Biochemist: The target is the DUF3783 domain-containing protein from Proteocatella: MKKILLYGIDQQRISTISGIASGMSDELHVVKNQELSEKVIDILEKEAHPHFTEEPVRNLELCMFAGFDREGIFTFIEELRKTGIRRPVFATVTANNLEWNFEKVLVDVNQEHIEMQKMNSSETKND

The starting minibinder is: MKELMKKILKMAEKNGLKAGSIDAVDEAIDKVKTKYSEEERKKLMDVAIDAAAENSLEPIKEFLQ

This is the structural model for those sequences.
């Protein structure tokens, strides 16, 4: 079962993502604040809730693919690129992170995003 | 294309590879002055997706050989 986990993404972008997911027969789950402490695998076993319901308690965002192959991930991102909206921070489920609390994935991927932005915008090393 | 991926490899080696390689490559593609074709974006994203799925830098290193 292909599923997409979303956190910290505004209602307008969730609506756009939901349209793409529906057109590709993918399930969408908007992760709740109380689910941040749950394991990724446990969240994936739940019935999907594809609607924005609450403001995030973490100022971090994530779009996490579960059960997608390479082509599926690329196709989804390209469909989203065509819409022109600001794309979220992406990640994928792995055997390694499936047993992590969702919040650990959220923090780790966003930390990598921040570090990459620092490298891209920093002229101080001027290498 | 190789210059973009060398930058990603440097970042990943410095900070340790995490699940964020897909995001890093997607963002870097948007920021380059020379626009990539859909085929070129797919090639770069395939490497990033493989690296993320394997939790390994080897797909990136292989691309750069």
């Amino acid at each position: 079962m292909k599923k997409i986990l979303l956190y910290g993404i505004d209602q307008q972008r969730i609506s756009t993502i939901s349209g793409i997911a529906s057109g590709m027969s993918d399930e969408l789950h908007v992760v709740k604040n109380q689910e941040l402490s749950e394991k990724v695998i446990d969240i994936l076993e739940k019935e999907a809730h594809p609607h924005f319901t609450e403001e995030p308690v973490r100022n971090l965002e994530l779009c996490m693919f579960a059960g997608f192959d390479r082509e599926g991930i690329f196709t989804f991102i390209e469909e989203l690129r065509k819409t022109g909206i600001r794309r979220p921070v992406f990640a994928t489920v792995t055997a390694n992170n499936l047993e992590w609390n969702f919040e650990k994935v959220l923090v780790d991927v966003n930390q990598e995003h921040i570090e990459m932005q620092k490298m891209n915008s920093s002229e101080t090393k001027n290498d | 294309m190789k210059e973009l991926m060398k930058k990603i490899l440097k970042m990943a080696e410095k900070n340790g590879l995490k699940a964020g390689s897909i995001d890093a490559v997607d963002e870097a593609i948007d920021k380059v002055k020379t626009k990539y074709s859909e085929e070129e974006r797919k090639k770069l994203m395939d490497v990033a997706i493989d690296a993320a799925a394997e939790n390994s830098l080897e797909p990136i290193k292989e691309f750069l050989q």

Structural biologist: All structures and outcomes here are computed, not measured by experiment.

Biochemist: Do I22V, R41E and K42H make this binder stickier?

Structural biologist: No, it is predicted to be far less sticky. In the baseline, I22 on helix 2 touches the target's F90 and A91, while R41 and K42 on helix 3 pair with its E78 and E71. R41E may turn attraction into repulsion, but no reliable pose emerges to check that.

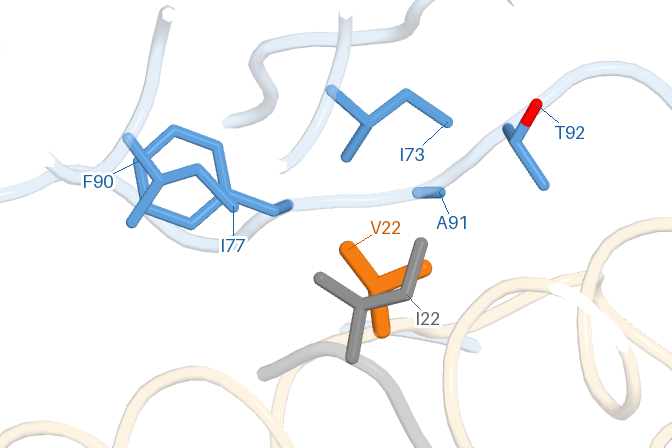
I22V near target I73, I77, F90, A91 and T92, with the old side chain gray, the new one orange and target residues blue. Throughout, dashed lines are the polar contacts of just the one model drawn; the description keeps to bonds found in a majority of the models.

Biochemist: Suppose we swap in K42I and D50A. Is that an upgrade?

Structural biologist: No, a large predicted downgrade, with no dependable pose. Both edits remove helix 3 charges that form salt bridges with the target, K42 with E71 and D50 with R70. Either loss could matter.

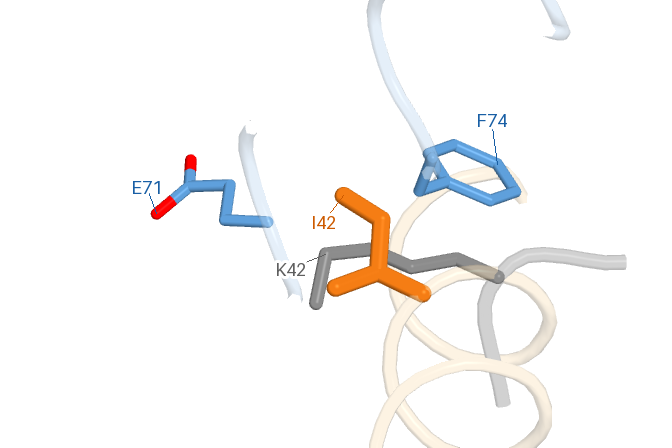
K42I beside target E71 and F74.

Biochemist: Summarise the consequence of I49W, D50H and A53S.

Structural biologist: Reduced binding, as predicted. W49 keeps the target's R70 but loses its I73, and S53, like the alanine, only grazes its T94. H50 gives up the salt bridge to target R70, a plausible cost even though binder D46 gains one.

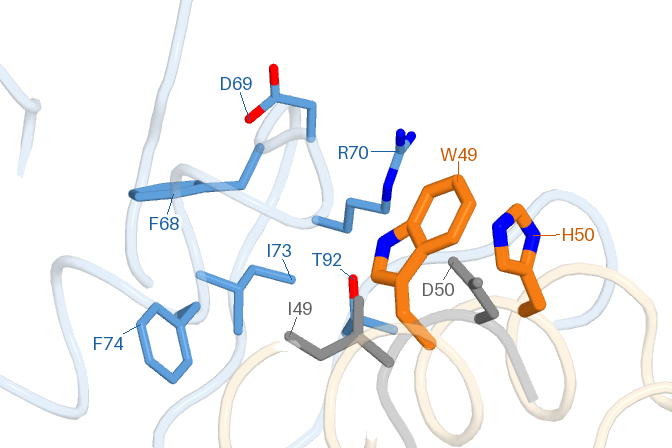
I49W and D50H near target R70, I73 and F74.

Biochemist: Up, down or flat after I29L and D30G?

Structural biologist: Predicted binding goes down. Position 29 only brushes the target's R81 either way. Glycine at 30 loses salt bridges to target R81 and R87 and may also loosen helix 2, making it the likelier cause.

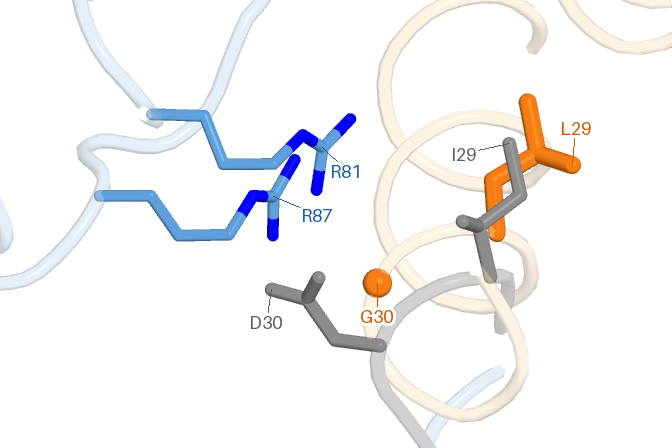
D30G and I29L near target R81 and R87.

Biochemist: Would L17K and I49W compromise the hold?

Structural biologist: Unlikely; the predicted hold stays about the same, so the baseline stands. Loop residue K17 gains a salt bridge to the target's D108, and W49 lies against its D69, R70 and I73. Tryptophan seems tolerable in this mutant, which retains D50.

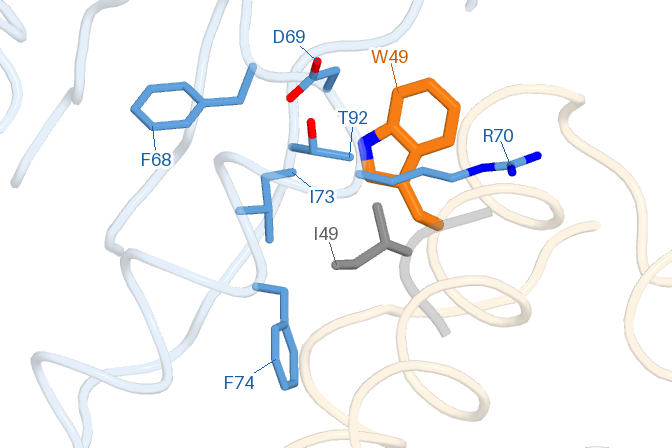
I49W near target D69, R70 and I73.

Biochemist: Is the mutant with E27K, R41E and K42L a stronger binder?

Structural biologist: No, it is predicted to be much weaker, and its placement is uncertain. The edits remove E27's hydrogen bond to target Q117 and the positive charges facing target E78 and E71. Those acids probably favor basic partners, though no edit is isolated.

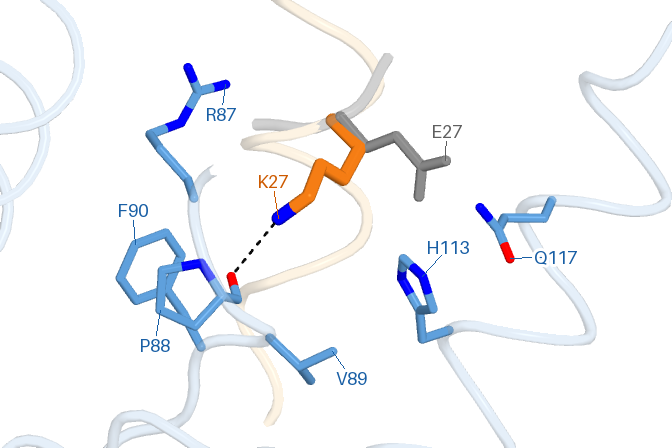
E27K near target H113 and Q117.

Biochemist: Do A12E, K31R and A52D make it stickier?

Structural biologist: Yes, stickier in the prediction, and all three enter the baseline. K31 hardly reaches the target's N120, whereas R31 rests on it and hydrogen-bonds to its backbone. Binder A19 also gains a backbone bond to target T92. These gains may outweigh placing E12 near the like-charged target E112. D52 remains peripheral.

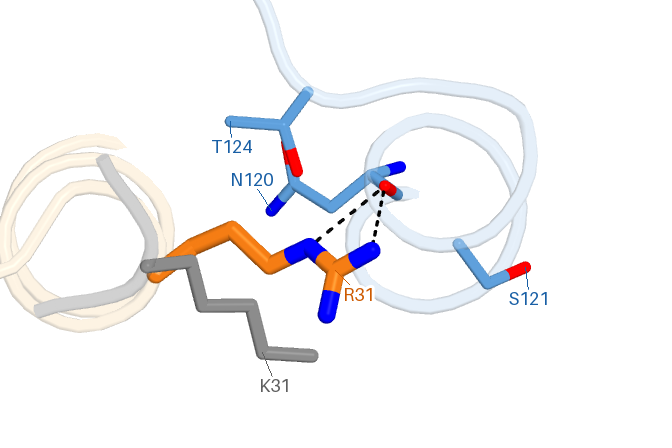
K31R near target N120, S121 and T124.

Biochemist: Would swapping in K18S and I22V be an upgrade?

Structural biologist: No, a predicted wash, and neither is kept. Loop residue S18 still touches the target's D108 and hydrogen-bonds to its E112. The smaller V22 loses close packing with target F65, F90, A91 and T92, at surprisingly little net cost.

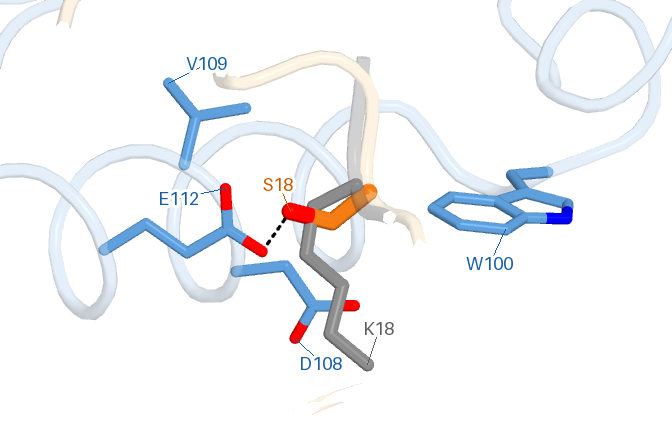
K18S near target D108 and E112.

Biochemist: What is the consequence of K18F, A19F and I22V?

Structural biologist: Essentially unaltered predicted binding, so the baseline stays. F18 loses the target's D108 and E112, and V22 again packs loosely. F19 trades the backbone bond to target T92 for contact with target N97, W100 and V105, which may compensate.

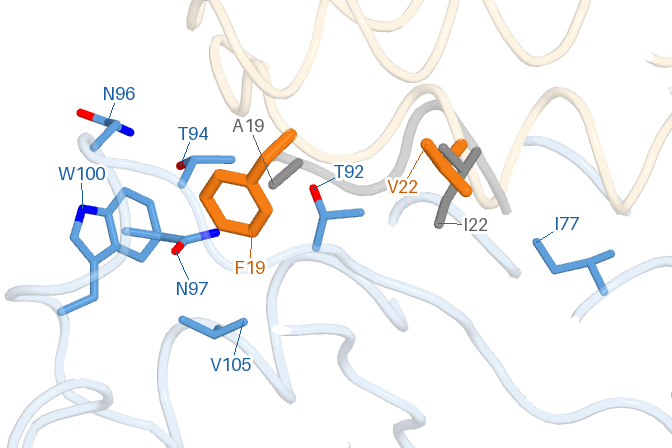
A19F and I22V near target I77, T92, N97, W100 and V105.

Biochemist: Up, down or flat with K6R, K7Y and K33E?

Structural biologist: Up, by prediction, and this becomes the baseline. On helix 1, K7 touches only the target's M119, while Y7 covers M116 too. Aromatic rings pack well against methionine, so that is a plausible source. R6 makes no steady contact, and E33 only skims target T124 and K125.

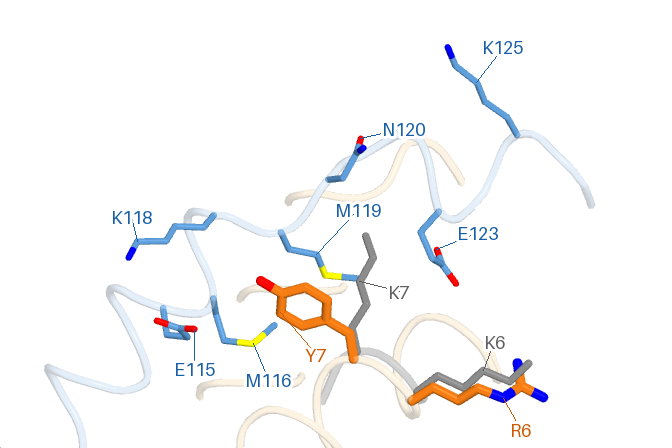
K7Y and K6R near target M116, M119 and E123.

Biochemist: Would N15L, D23M and D50S compromise the hold?

Structural biologist: Yes, severely, the prediction says. L15 gains packing on the target's E115, M116 and M119, but M23 cannot make aspartate's hydrogen bonds to target H113 and the F90 backbone. S50 reduces the salt bridge with target R70 to a hydrogen bond. The pose shifts, suggesting that those polar contacts help position the binder.

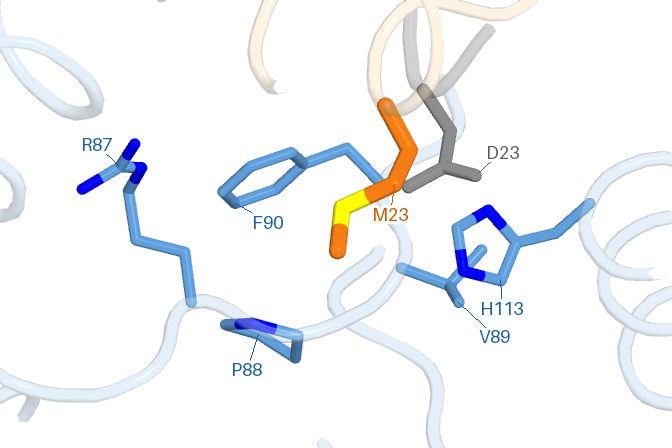
D23M near target V89, F90 and H113.

Biochemist: Is the Y7K, R31K and D52A mutant stronger?

Structural biologist: No, these reversions are predicted to bind far more weakly. K7 gains a salt bridge to the target's E123 but loses its M116. K31 touches target N120 but lacks the bond R31 now makes to the target's Q117 backbone. Position 52 stays marginal, so I suspect the other two.

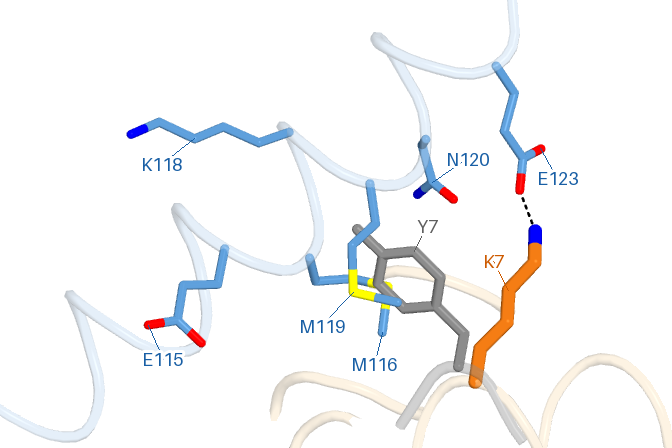
Y7K near target M116, M119 and E123.

Biochemist: Do L4I and T34I make it stickier?

Structural biologist: Yes, predicted stickier, and both are carried forward. Their own contacts don't explain it: I4 leaves the target's M119, and both isoleucines merely brush its T124. The benefit may be indirect, since binder E3 now packs on target T124, and Y7 and R31 gain bonds to the target backbone at E115 and M119.

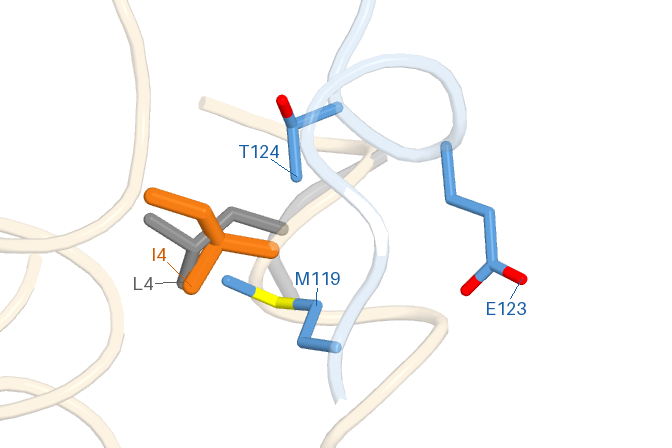
L4I near target M119, E123 and T124.

Biochemist: Suppose we try M1Y, V32Y and M45V. An upgrade?

Structural biologist: No, a steep predicted downgrade. Neither tyrosine finds a steady partner, and V32's contact with target T124 disappears. On helix 3, V45 retains the target's F74 but loses its I77, probably for lack of methionine's reach.

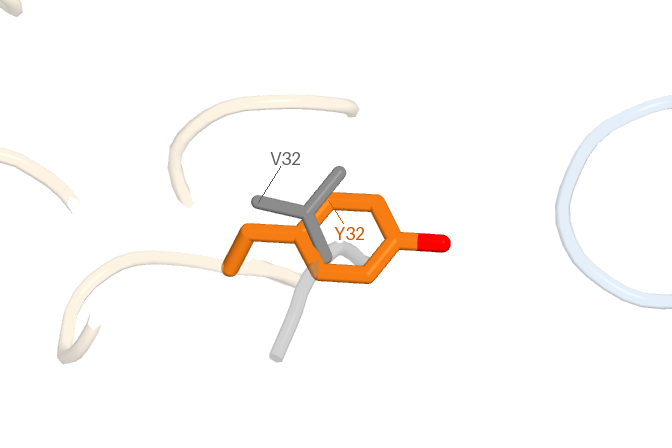
V32Y, with the old binder laid onto the new pose and no target residue close enough to draw.

Biochemist: Summarise the effect of Y7R, A28L and R31K.

Structural biologist: Predicted binding is reduced. R7 loses tyrosine's methionine packing and its bond to the target's E115 backbone, while K31 loses the bonds to the target backbone at Q117 and M119. L28 exchanges target M119 for M116 and N120, apparently without making up the difference.

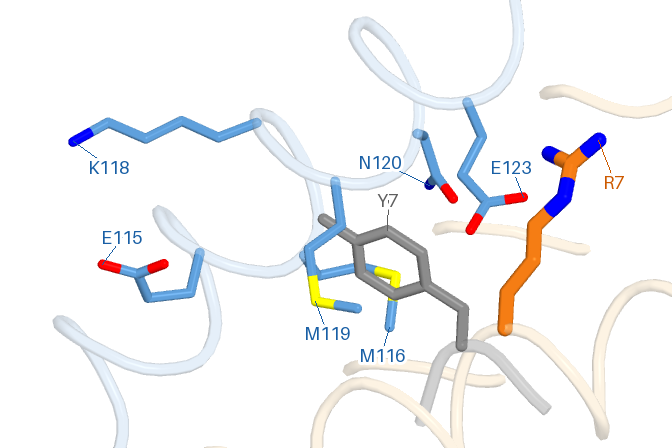
Y7R near target E115, M116, M119 and E123.

Biochemist: Up, down or flat after R6K and E33F?

Structural biologist: Sharply down in the prediction. R6 and E33 only graze the target's D127 and S121, and their replacements make no steady contact, which hardly explains the drop. Binder E3, Y7 and A28 also lose contacts, so the effect may be indirect.

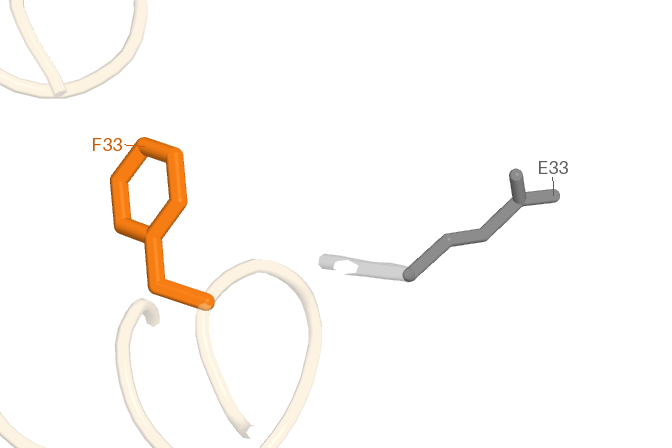
E33F, with the old binder laid onto the new pose and no target residue near enough to show.

Biochemist: Would K2E, R6K and R31K compromise the hold?

Structural biologist: Yes, the predicted hold is far weaker. Position 2 loses its backbone bond to the target's D127, an acid that glutamate may repel, and K6 has no steady partner. K31 again drops both bonds to the target backbone, plausibly because lysine lacks arginine's broad array of donors.

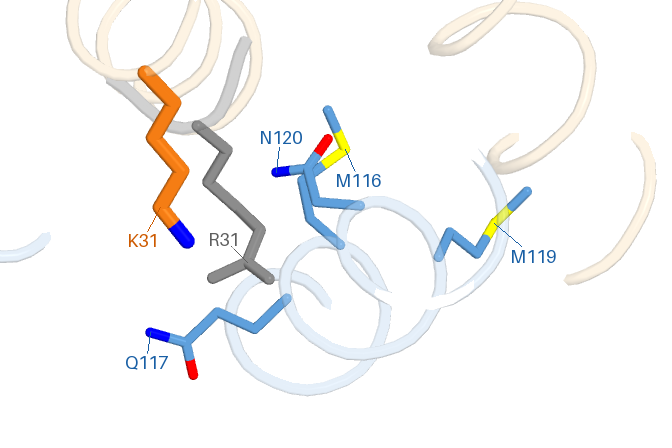
R31K near target Q117, M119 and N120.

Biochemist: Which design comes out best?

Structural biologist: The one carrying L4I, K6R, K7Y, A12E, K31R, K33E, T34I and A52D. It is predicted to bind far better than the start, with a confidently modelled interface: MKEIMRYILKMEEKNGLKAGSIDAVDEAIDRVEIKYSEEERKKLMDVAIDADAENSLEPIKEFLQ

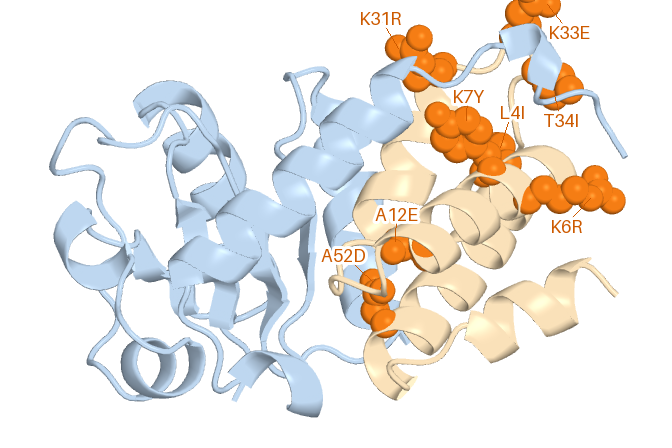
The final complex, with the target pale blue, the binder pale orange and side chains that differ from the start as orange spheres.

Biochemist: What does this target want from a binder?

Structural biologist: The predictions favor acids at binder positions 26 and 30 for the target's R81 and R87, and at 46 and 50 for its R70. They favor D23 bonding to target H113 and the F90 backbone, and basic residues at 41 and 42, near target E78 and E71. Nonpolar M45 and I49 cover the target's I73, F74 and I77. Along the target's helix around M116 and M119, they favor aromatic Y7 and backbone-binding R31.

Positions 18 and 22 look more forgiving. The predictions argue against removing or reversing the paired charges, shortening M45, or returning to lysine at 7 or 31. Because the edits always come in groups, each of these preferences remains an inference.